# Side-chain swaps in a minibinder against a bacterial nuclease domain

The target was a bacterial protein annotated as containing a Phage-Barnase-EndoU-ColicinE5/D-RelE like nuclease 3 domain. The site lay in the N-terminal part of the sequence shown and took in strands, helices and the loops between them.

Target sequence: MSNFLWEEHDFRVIIGSTTIDFDPEKEEKNRKTHKYSLLSAVYFLERVILPVPQPPYISRVALSNKDEIRHEHMTVDSEGNVVFFVSTMREKETVRVISLRRASSEERKVFKYFTGFEEKKA

Starting binder, 80 residues: MIEFPKGARRLYWVIIEFRNKKTGKTTVVRGLVALDEDGDVVDIELEPADPSQDPAELAFLVMRFAYDIIEEIEEQLRRR

Computed backbone of the complex, before any changes:
Amino acid sequence: MSNFLWEEHDFRVIIGSTTIDFDPEKEEKNRKTHKYSLLSAVYFLERVILPVPQPPYISRVALSNKDEIRHEHMTVDSEGNVVFFVSTMREKETVRVISLRRASSEERKVFKYFTGFEEKKA
Amino acid sequence: MIEFPKGARRLYWVIIEFRNKKTGKTTVVRGLVALDEDGDVVDIELEPADPSQDPAELAFLVMRFAYDIIEEIEEQLRRR
């Protein structure tokens, strides 16, 4: 017998401080140019936050202009392809995804060197 | 394909804790909340923080407080 239905409850909401976004115009451009949605990179960035098993992942600080720090990332998408994406740190603790594409052959060699991961044969 | 009628979608991780005031028992759900550019919640995905929790109890608590949870999320983010 559950007393749950008759008992008083209260609740609280705790919200993380980091936001992830992207520019809709850049999303449209990225889809046309690279055939990827920037939304997929939002999913890849969640791996930094969640304590779950992760596919191979590397990142680095890229050359930034005077107003922005930029990060370049490589990881594996749900289909086993190595992807390359770029983010920047914005004000108000926001990480903005700028672009996402399949990693080039040279980038895939770098990824294999650091992670041991190689795309499966077609 | 996802459409973005008013701009980039903002995503936040959320934890919601329910506390039984009689027993002190806590029940925790976690998830992801999406807001539009106007600050309105447009999507919430929640899951139990502890998979051993009674699914019926969790569903009841979420439904019982659904409107209040959304308002609290919007209010907290409005203050930022």
């Amino acid at each position: 017998m559950s007393n749950f239905l008759w008992e008083e409850h209260d609740f609280r909401v705790i919200i993380g401080s980091t936001t992830i976004d992207f520019d809709p115009e850049k999303e449209e451009k990225n889809r046309k140019t690279h055939k990827y949605s920037l939304l997929s990179a939002v999913y890849f960035l969640e791996r930094v936050i969640l304590p779950v098993p992760q596919p191979p992942y590397i990142s680095r600080v890229a050359l930034s202009n005077k107003d922005e720090i930029r990060h370049e990332h490589m990881t594996v998408d749900s289909e086993g392809n190595v992807v390359f994406f770029v983010s920047t740190m914005r004000e108000k603790e926001t990480v903005r995804v700028i672009s996402l594409r399949r990693a080039s052959s040279e980038e895939r060699k770098v990824f294999k060197y650091f992670t041991g991961f190689e795309e499966k044969k077609a | 394909m996802i459409e973005f009628p008013k701009g980039a979608r903002r995503l936040y991780w959320v934890i919601i804790e329910f506390r039984n005031k009689k027993t002190g028992k806590t029940t925790v759900v976690r998830g992801l909340v999406a807001l539009d550019e106007d600050g309105d919640v447009v999507d919430i995905e929640l899951e139990p923080a502890d998979p051993s929790q009674d699914p019926a109890e969790l569903a009841f608590l979420v439904m019982r407080f659904a409107y209040d949870i959304i308002e609290e999320i919007e209010e907290q983010l409005r203050r930022r």

All structures and binding outcomes here came from computation, and none was measured. Each step was made on the working design, the best so far, and compared with it. Target residues are always labelled as such, and all others belong to the binder. The starting binder could not be placed on the target with confidence.

## The binder's strands and nearby contacts

Step 1 combined Y12K in the first strand with E47R in the fourth, and the predicted effect was large and positive. A confident pose emerged. K12 lay against target I15 and T19, hydrogen bonding to the latter and to the backbone of target G16 and S17. R47 rested on target Y43 and formed a salt bridge with target E46, which the original glutamate would probably have repelled. Either swap could have driven the gain, and both entered the working design.

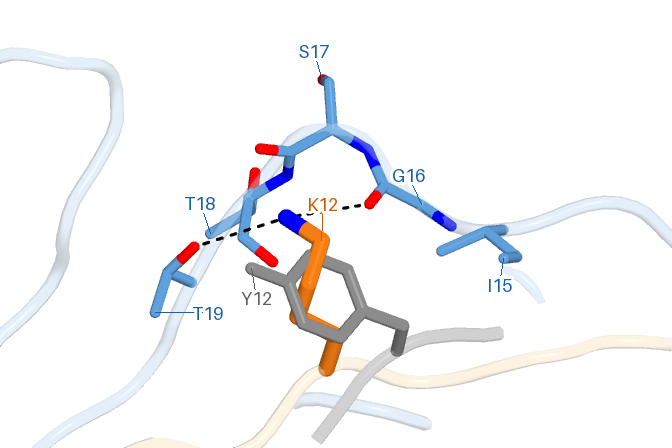
Y12K beside target I15, G16, S17, T18 and T19, with the old side chain gray, the new one orange and target residues blue. Only one of the repeated predictions is pictured each time, with dashes for its possible hydrogen bonds; only those that persist from model to model count as bonds in the text.

Step 2, F18L with L61V, left predicted binding about the same. L18 kept the phenylalanine's contact with target F11 and added target H9, while the shorter V61 no longer reached that histidine. The changes may have offset each other, and neither was kept.

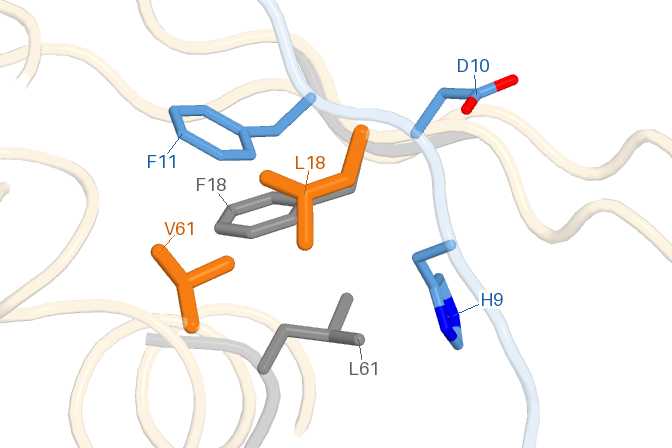
F18L and L61V near target H9, D10 and F11, with the old binder overlaid on the new pose.

In step 3, L11S and E45R were computed to be unfavorable and were dropped. S11 preserved the backbone hydrogen bond to target I20 but lost the leucine's contact with target V42. E45 had packed and hydrogen bonded against target Y43, which R45 only grazed. Either loss could have mattered.

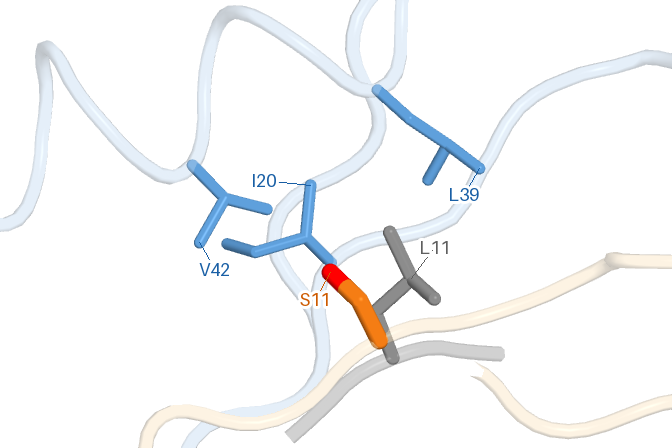
L11S with target I20, L39 and V42.

Step 4 tried N20S, which made no appreciable difference to the calculation. Serine retained the hydrogen bond to target E7 and the contact with target H9, and also touched target F4. Either small polar residue seemed adequate, and N20 stayed.

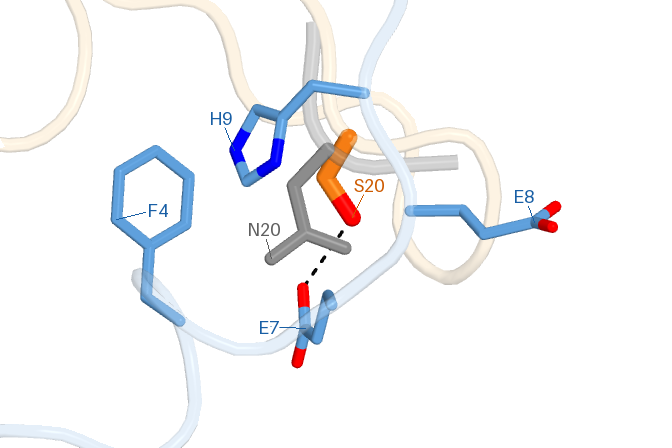
N20S among target F4, E7, E8 and H9.

## The face of the target helix

W13F, in step 5, was predicted to improve binding. Both residues made a backbone hydrogen bond with target G16 and packed against target I20, L45, E46 and I49. Phenylalanine gave up target T18 and picked up target V42, suggesting that the smaller ring sat better in this largely hydrophobic pocket between strand and helix. F13 joined the working design.

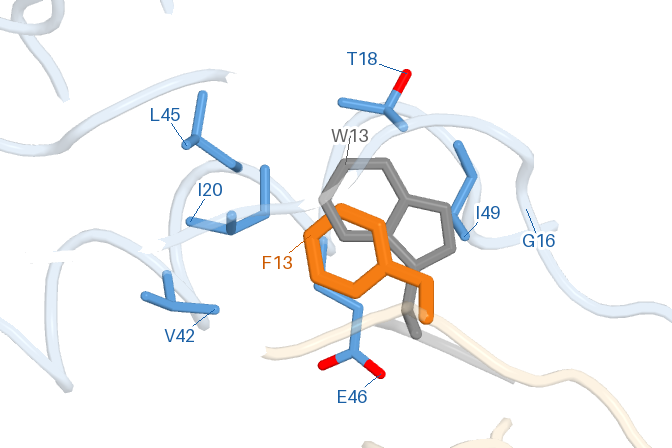
W13F with target G16, T18, I20, V42, L45, E46 and I49.

Step 6 paired I2Y with F13I, and the calculation disfavored it. In the N-terminal loop, I2 had lain on target L39 and Y43, whereas Y2 found no stable partner. I13 held the backbone bond but fell short of target V42 and L45. Both positions lost hydrophobic packing, and neither swap was retained.

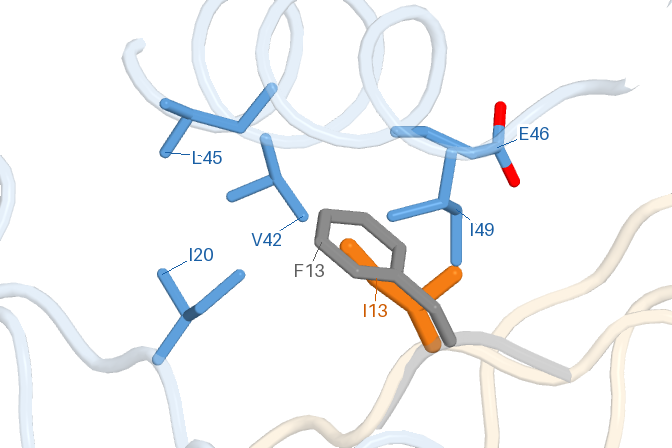
F13I with target I20, V42, L45, E46 and I49.

For step 7, L11A and L32H, the predicted effect was neutral. Alanine still bonded to the backbone of target I20 and touched target V42, so a long side chain appeared unnecessary at position 11. In the third strand, H32 matched the leucine's contacts with target V42 and Y43. The working design was unchanged.

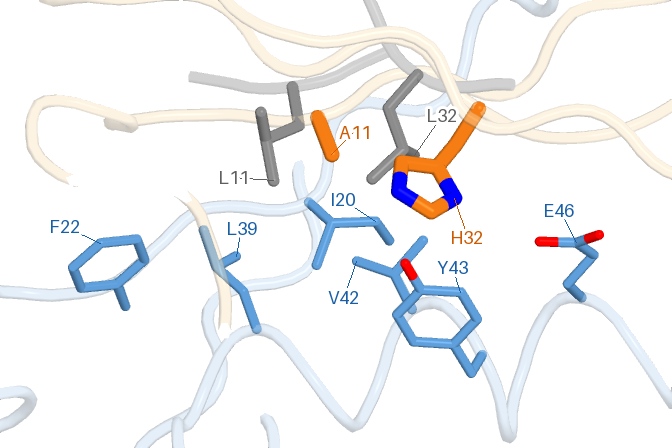
L11A and L32H near target I20, F22, L39, V42, Y43 and E46.

Step 8 joined I16V to L32H and was favored by the calculation. V16 touched target F11 as isoleucine had, and H32 kept target Y43 but left target V42. These contacts did not explain the gain, although the N-terminal loop added several, including a salt bridge from E3 to target R31. Neither swap was tested alone, and both were carried forward.

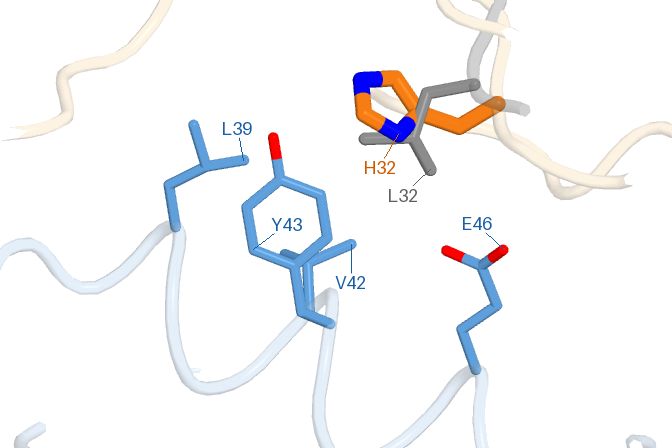
L32H beside target L39, V42, Y43 and E46.

Step 9, F13V alone, was computed to be strongly unfavorable. The backbone bond to target G16 survived, but valine touched only target E46 and I49, giving up target I20, V42 and L45. As with isoleucine, a branched aliphatic side chain apparently could not fill the space the ring had occupied. F13 remained.

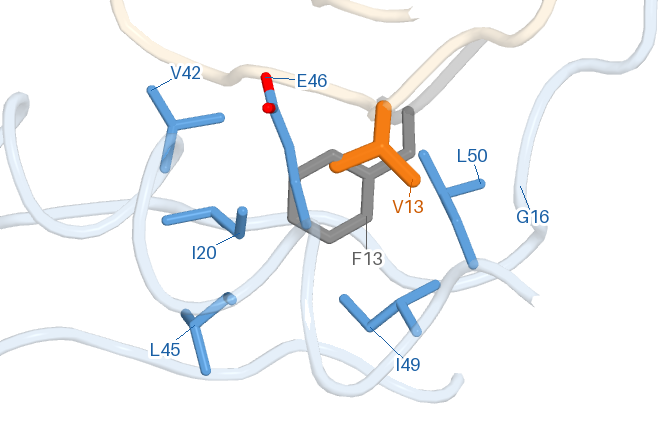
F13V with target G16, I20, V42, L45, E46, I49 and L50.

## The binder's helix, N-terminal loop and flanking strands

In step 10, F4K and I73A were predicted to impair binding severely. F4 had nestled among target F22, E27, L38, L39 and V42, a mostly nonpolar patch where the charged K4 made no lasting contact. On the binder's helix, I73 had packed against target I15, while alanine only brushed target V13 and I15. The step could not separate the two losses, and both swaps were discarded.

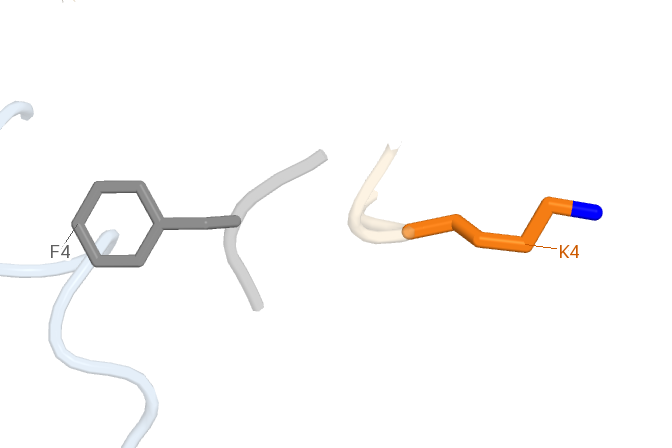
F4K, with the old binder overlaid on the new pose and no target residue close enough to be drawn.

Step 11 brought E57I and R64M into the helix, with a strongly negative predicted effect. E57 had lain on target F4 and L5, and isoleucine scarcely reached the latter. Methionine preserved the arginine's packing on target W6 but could not replace its hydrogen bonds to target H9 and the backbone of target L5 and E7. Losing that network was a plausible cause, and neither swap was kept.

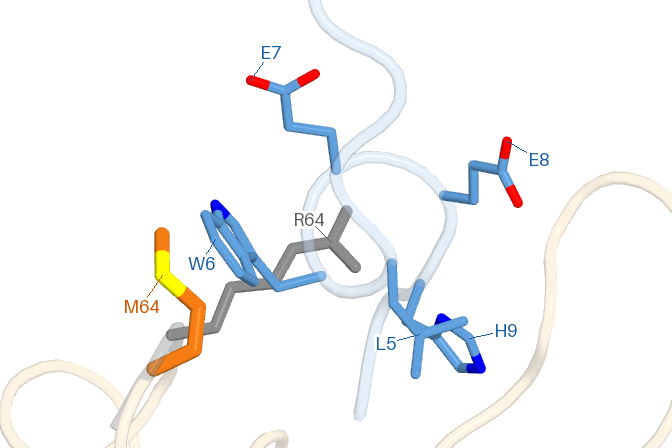
R64M with target L5, W6, E7, E8 and H9.

The calculation disfavored step 12, E45D with I69M. The shorter D45 still hydrogen bonded to target Y43 but no longer packed on it. M69 only skimmed target F11 and V13, where isoleucine had sat against the F11 ring. Looser packing at either spot could have been responsible, so both were set aside.

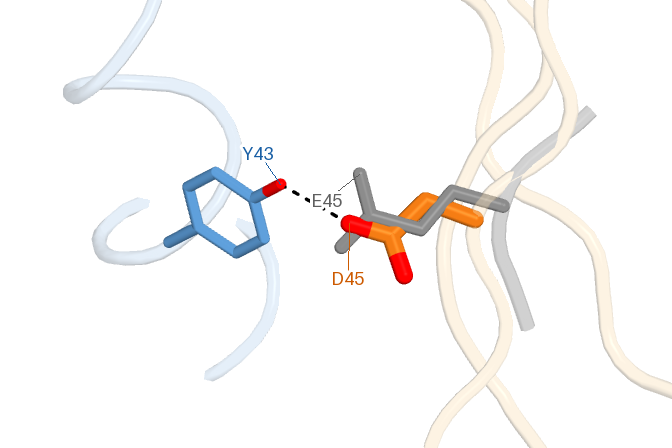
E45D beside target Y43.

Step 13, F60Y, was computed to be roughly neutral. The ring's partners changed from target L5 and W6 to target F4 and L5, and the added hydroxyl gained no hydrogen bond to the target. Either aromatic residue seemed acceptable, and F60 stayed.

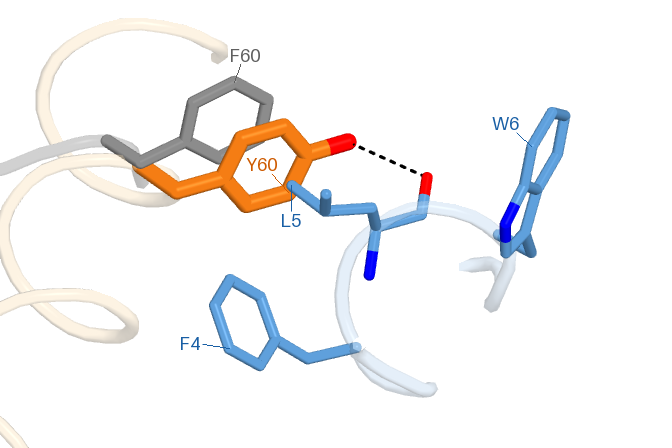
F60Y with target F4, L5 and W6.

E57M, in step 14, had little predicted effect and was not adopted. Methionine lost target F4 and made only glancing contact with target L5, much as isoleucine had. The packing of E57 therefore looked dispensable, pointing toward R64M in step 11 without proving it responsible.

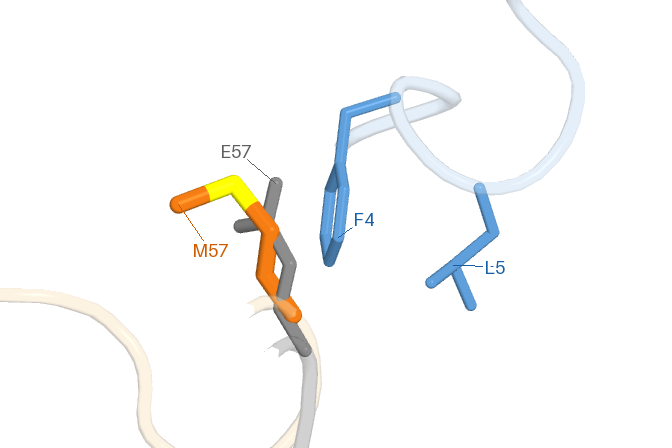
E57M near target F4 and L5.

Step 15 combined E3D with R47I and was heavily disfavored by the calculation. Aspartate kept the charge but, one carbon shorter, lost the salt bridge to target R31. I47 lost the arginine's contact with target Y43, and the neighbors of E3, I2 and F4, shed some of their packing. Reach may have mattered at either position, and both swaps were rejected.

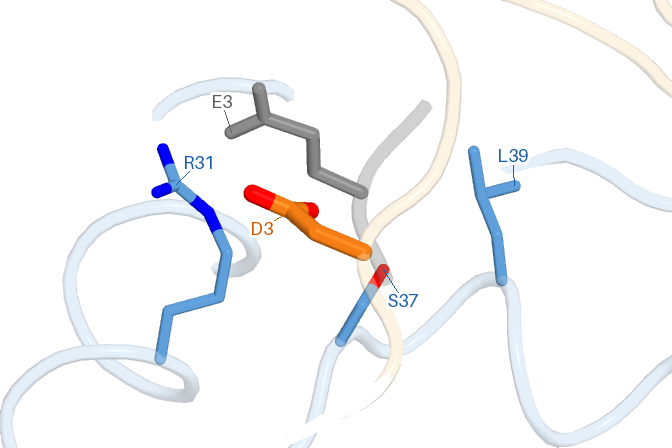
E3D near target R31, S37 and L39.

In step 16, R64E alone was predicted to impair binding greatly. Glutamate made no persistent target contact, forfeiting both the hydrogen bonds and the packing on target W6. Like methionine, it lacked the arginine's hydrogen-bond donors, and it also brought negative charge toward an acidic stretch of the target. R64 was retained.

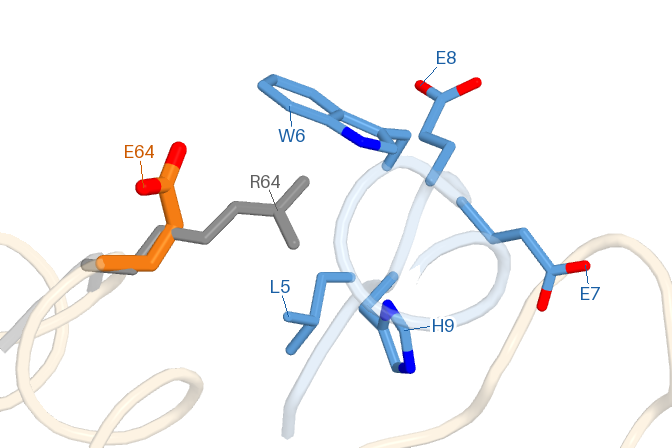
R64E with target L5, W6, E7, E8 and H9.

Step 17, L11V with I69V, was computed to be very unfavorable and was dropped. V11 kept the backbone bond to target I20 and traded target F22 for target V42, while V69 still touched target F11. These modest changes did not account for so large a decline, though I2 and F4 also lost contacts.

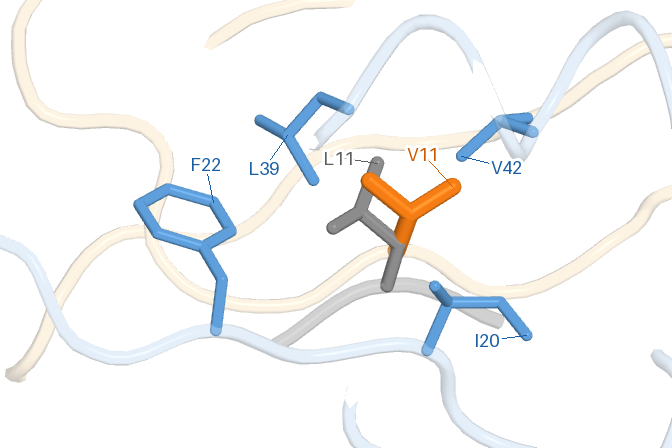
L11V with target I20, F22, L39 and V42.

For I69Y, in step 18, the predicted effect was large and negative. Tyrosine packed on target F11 just as isoleucine had, so the local contacts offered no explanation. Farther away, M1, I2 and E3 lost interactions, perhaps because the bulky ring altered how the binder sat. I69 stayed.

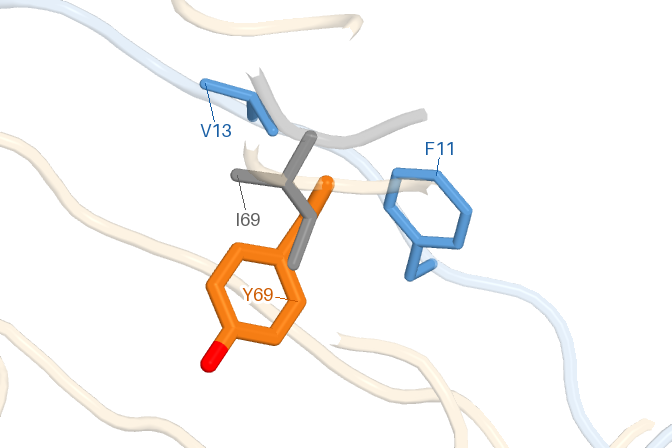
I69Y beside target F11 and V13.

Step 19 tested I73A alone, and the calculation strongly disfavored it. Alanine again barely reached target V13 and I15, suggesting that the helix needed a larger hydrophobic side chain against this strand. The swap was not kept. Because it was so costly by itself, step 10 could not establish how much F4K had contributed.

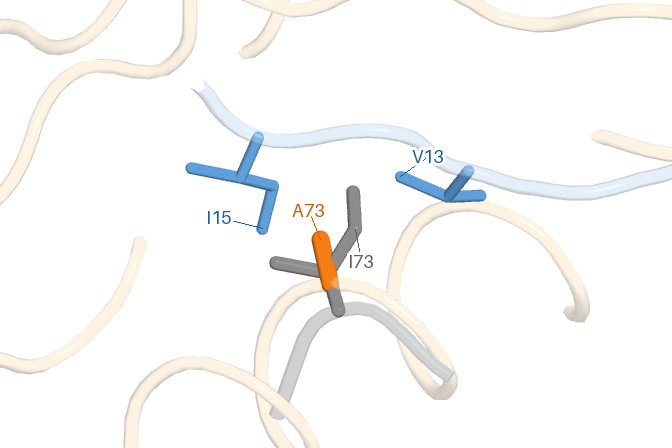
I73A near target V13 and I15.

## The whole interface

The best design was the one from step 8, carrying Y12K, W13F, I16V, L32H and E47R. It had a confident modelled interface and was predicted to bind far better than the start.

Final binder: MIEFPKGARRLKFVIVEFRNKKTGKTTVVRGHVALDEDGDVVDIELRPADPSQDPAELAFLVMRFAYDIIEEIEEQLRRR

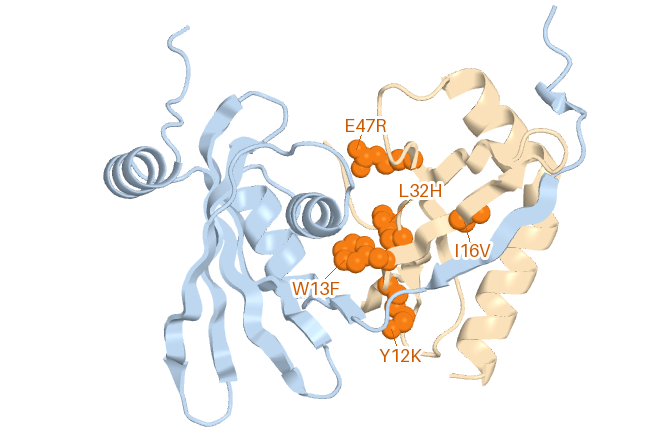
The final complex, with the target pale blue, the binder pale orange and side chains that differ from the start as orange spheres.

The predictions favored a binder that paired its first strand with the target's backbone, through L11, F13, I15, E17, R19 and K21, and supported that pairing on both sides. Single swaps gave the clearest guidance. Position 13 preferred phenylalanine against target I20, V42 and L45, over larger tryptophan or smaller valine. Position 64 favored arginine, donating hydrogen bonds around target L5 to H9. Isoleucine suited position 69 against target F11, where every replacement accompanied a predicted decline, and position 73 against target I15.

Paired swaps gave less certain support to K12 at the target's G16–S17 turn, R47 and E45 on target Y43, and V16 with H32. The same caution applied to hydrophobic I2 and F4 on the target's helical face, and to E3 reaching target R31. Positions 20, 57 and 60 tolerated the swaps tried singly. The calculations argued most clearly against shrinking the side chains at 13 and 73, putting a bulky ring at 69, or reversing the charge at 64.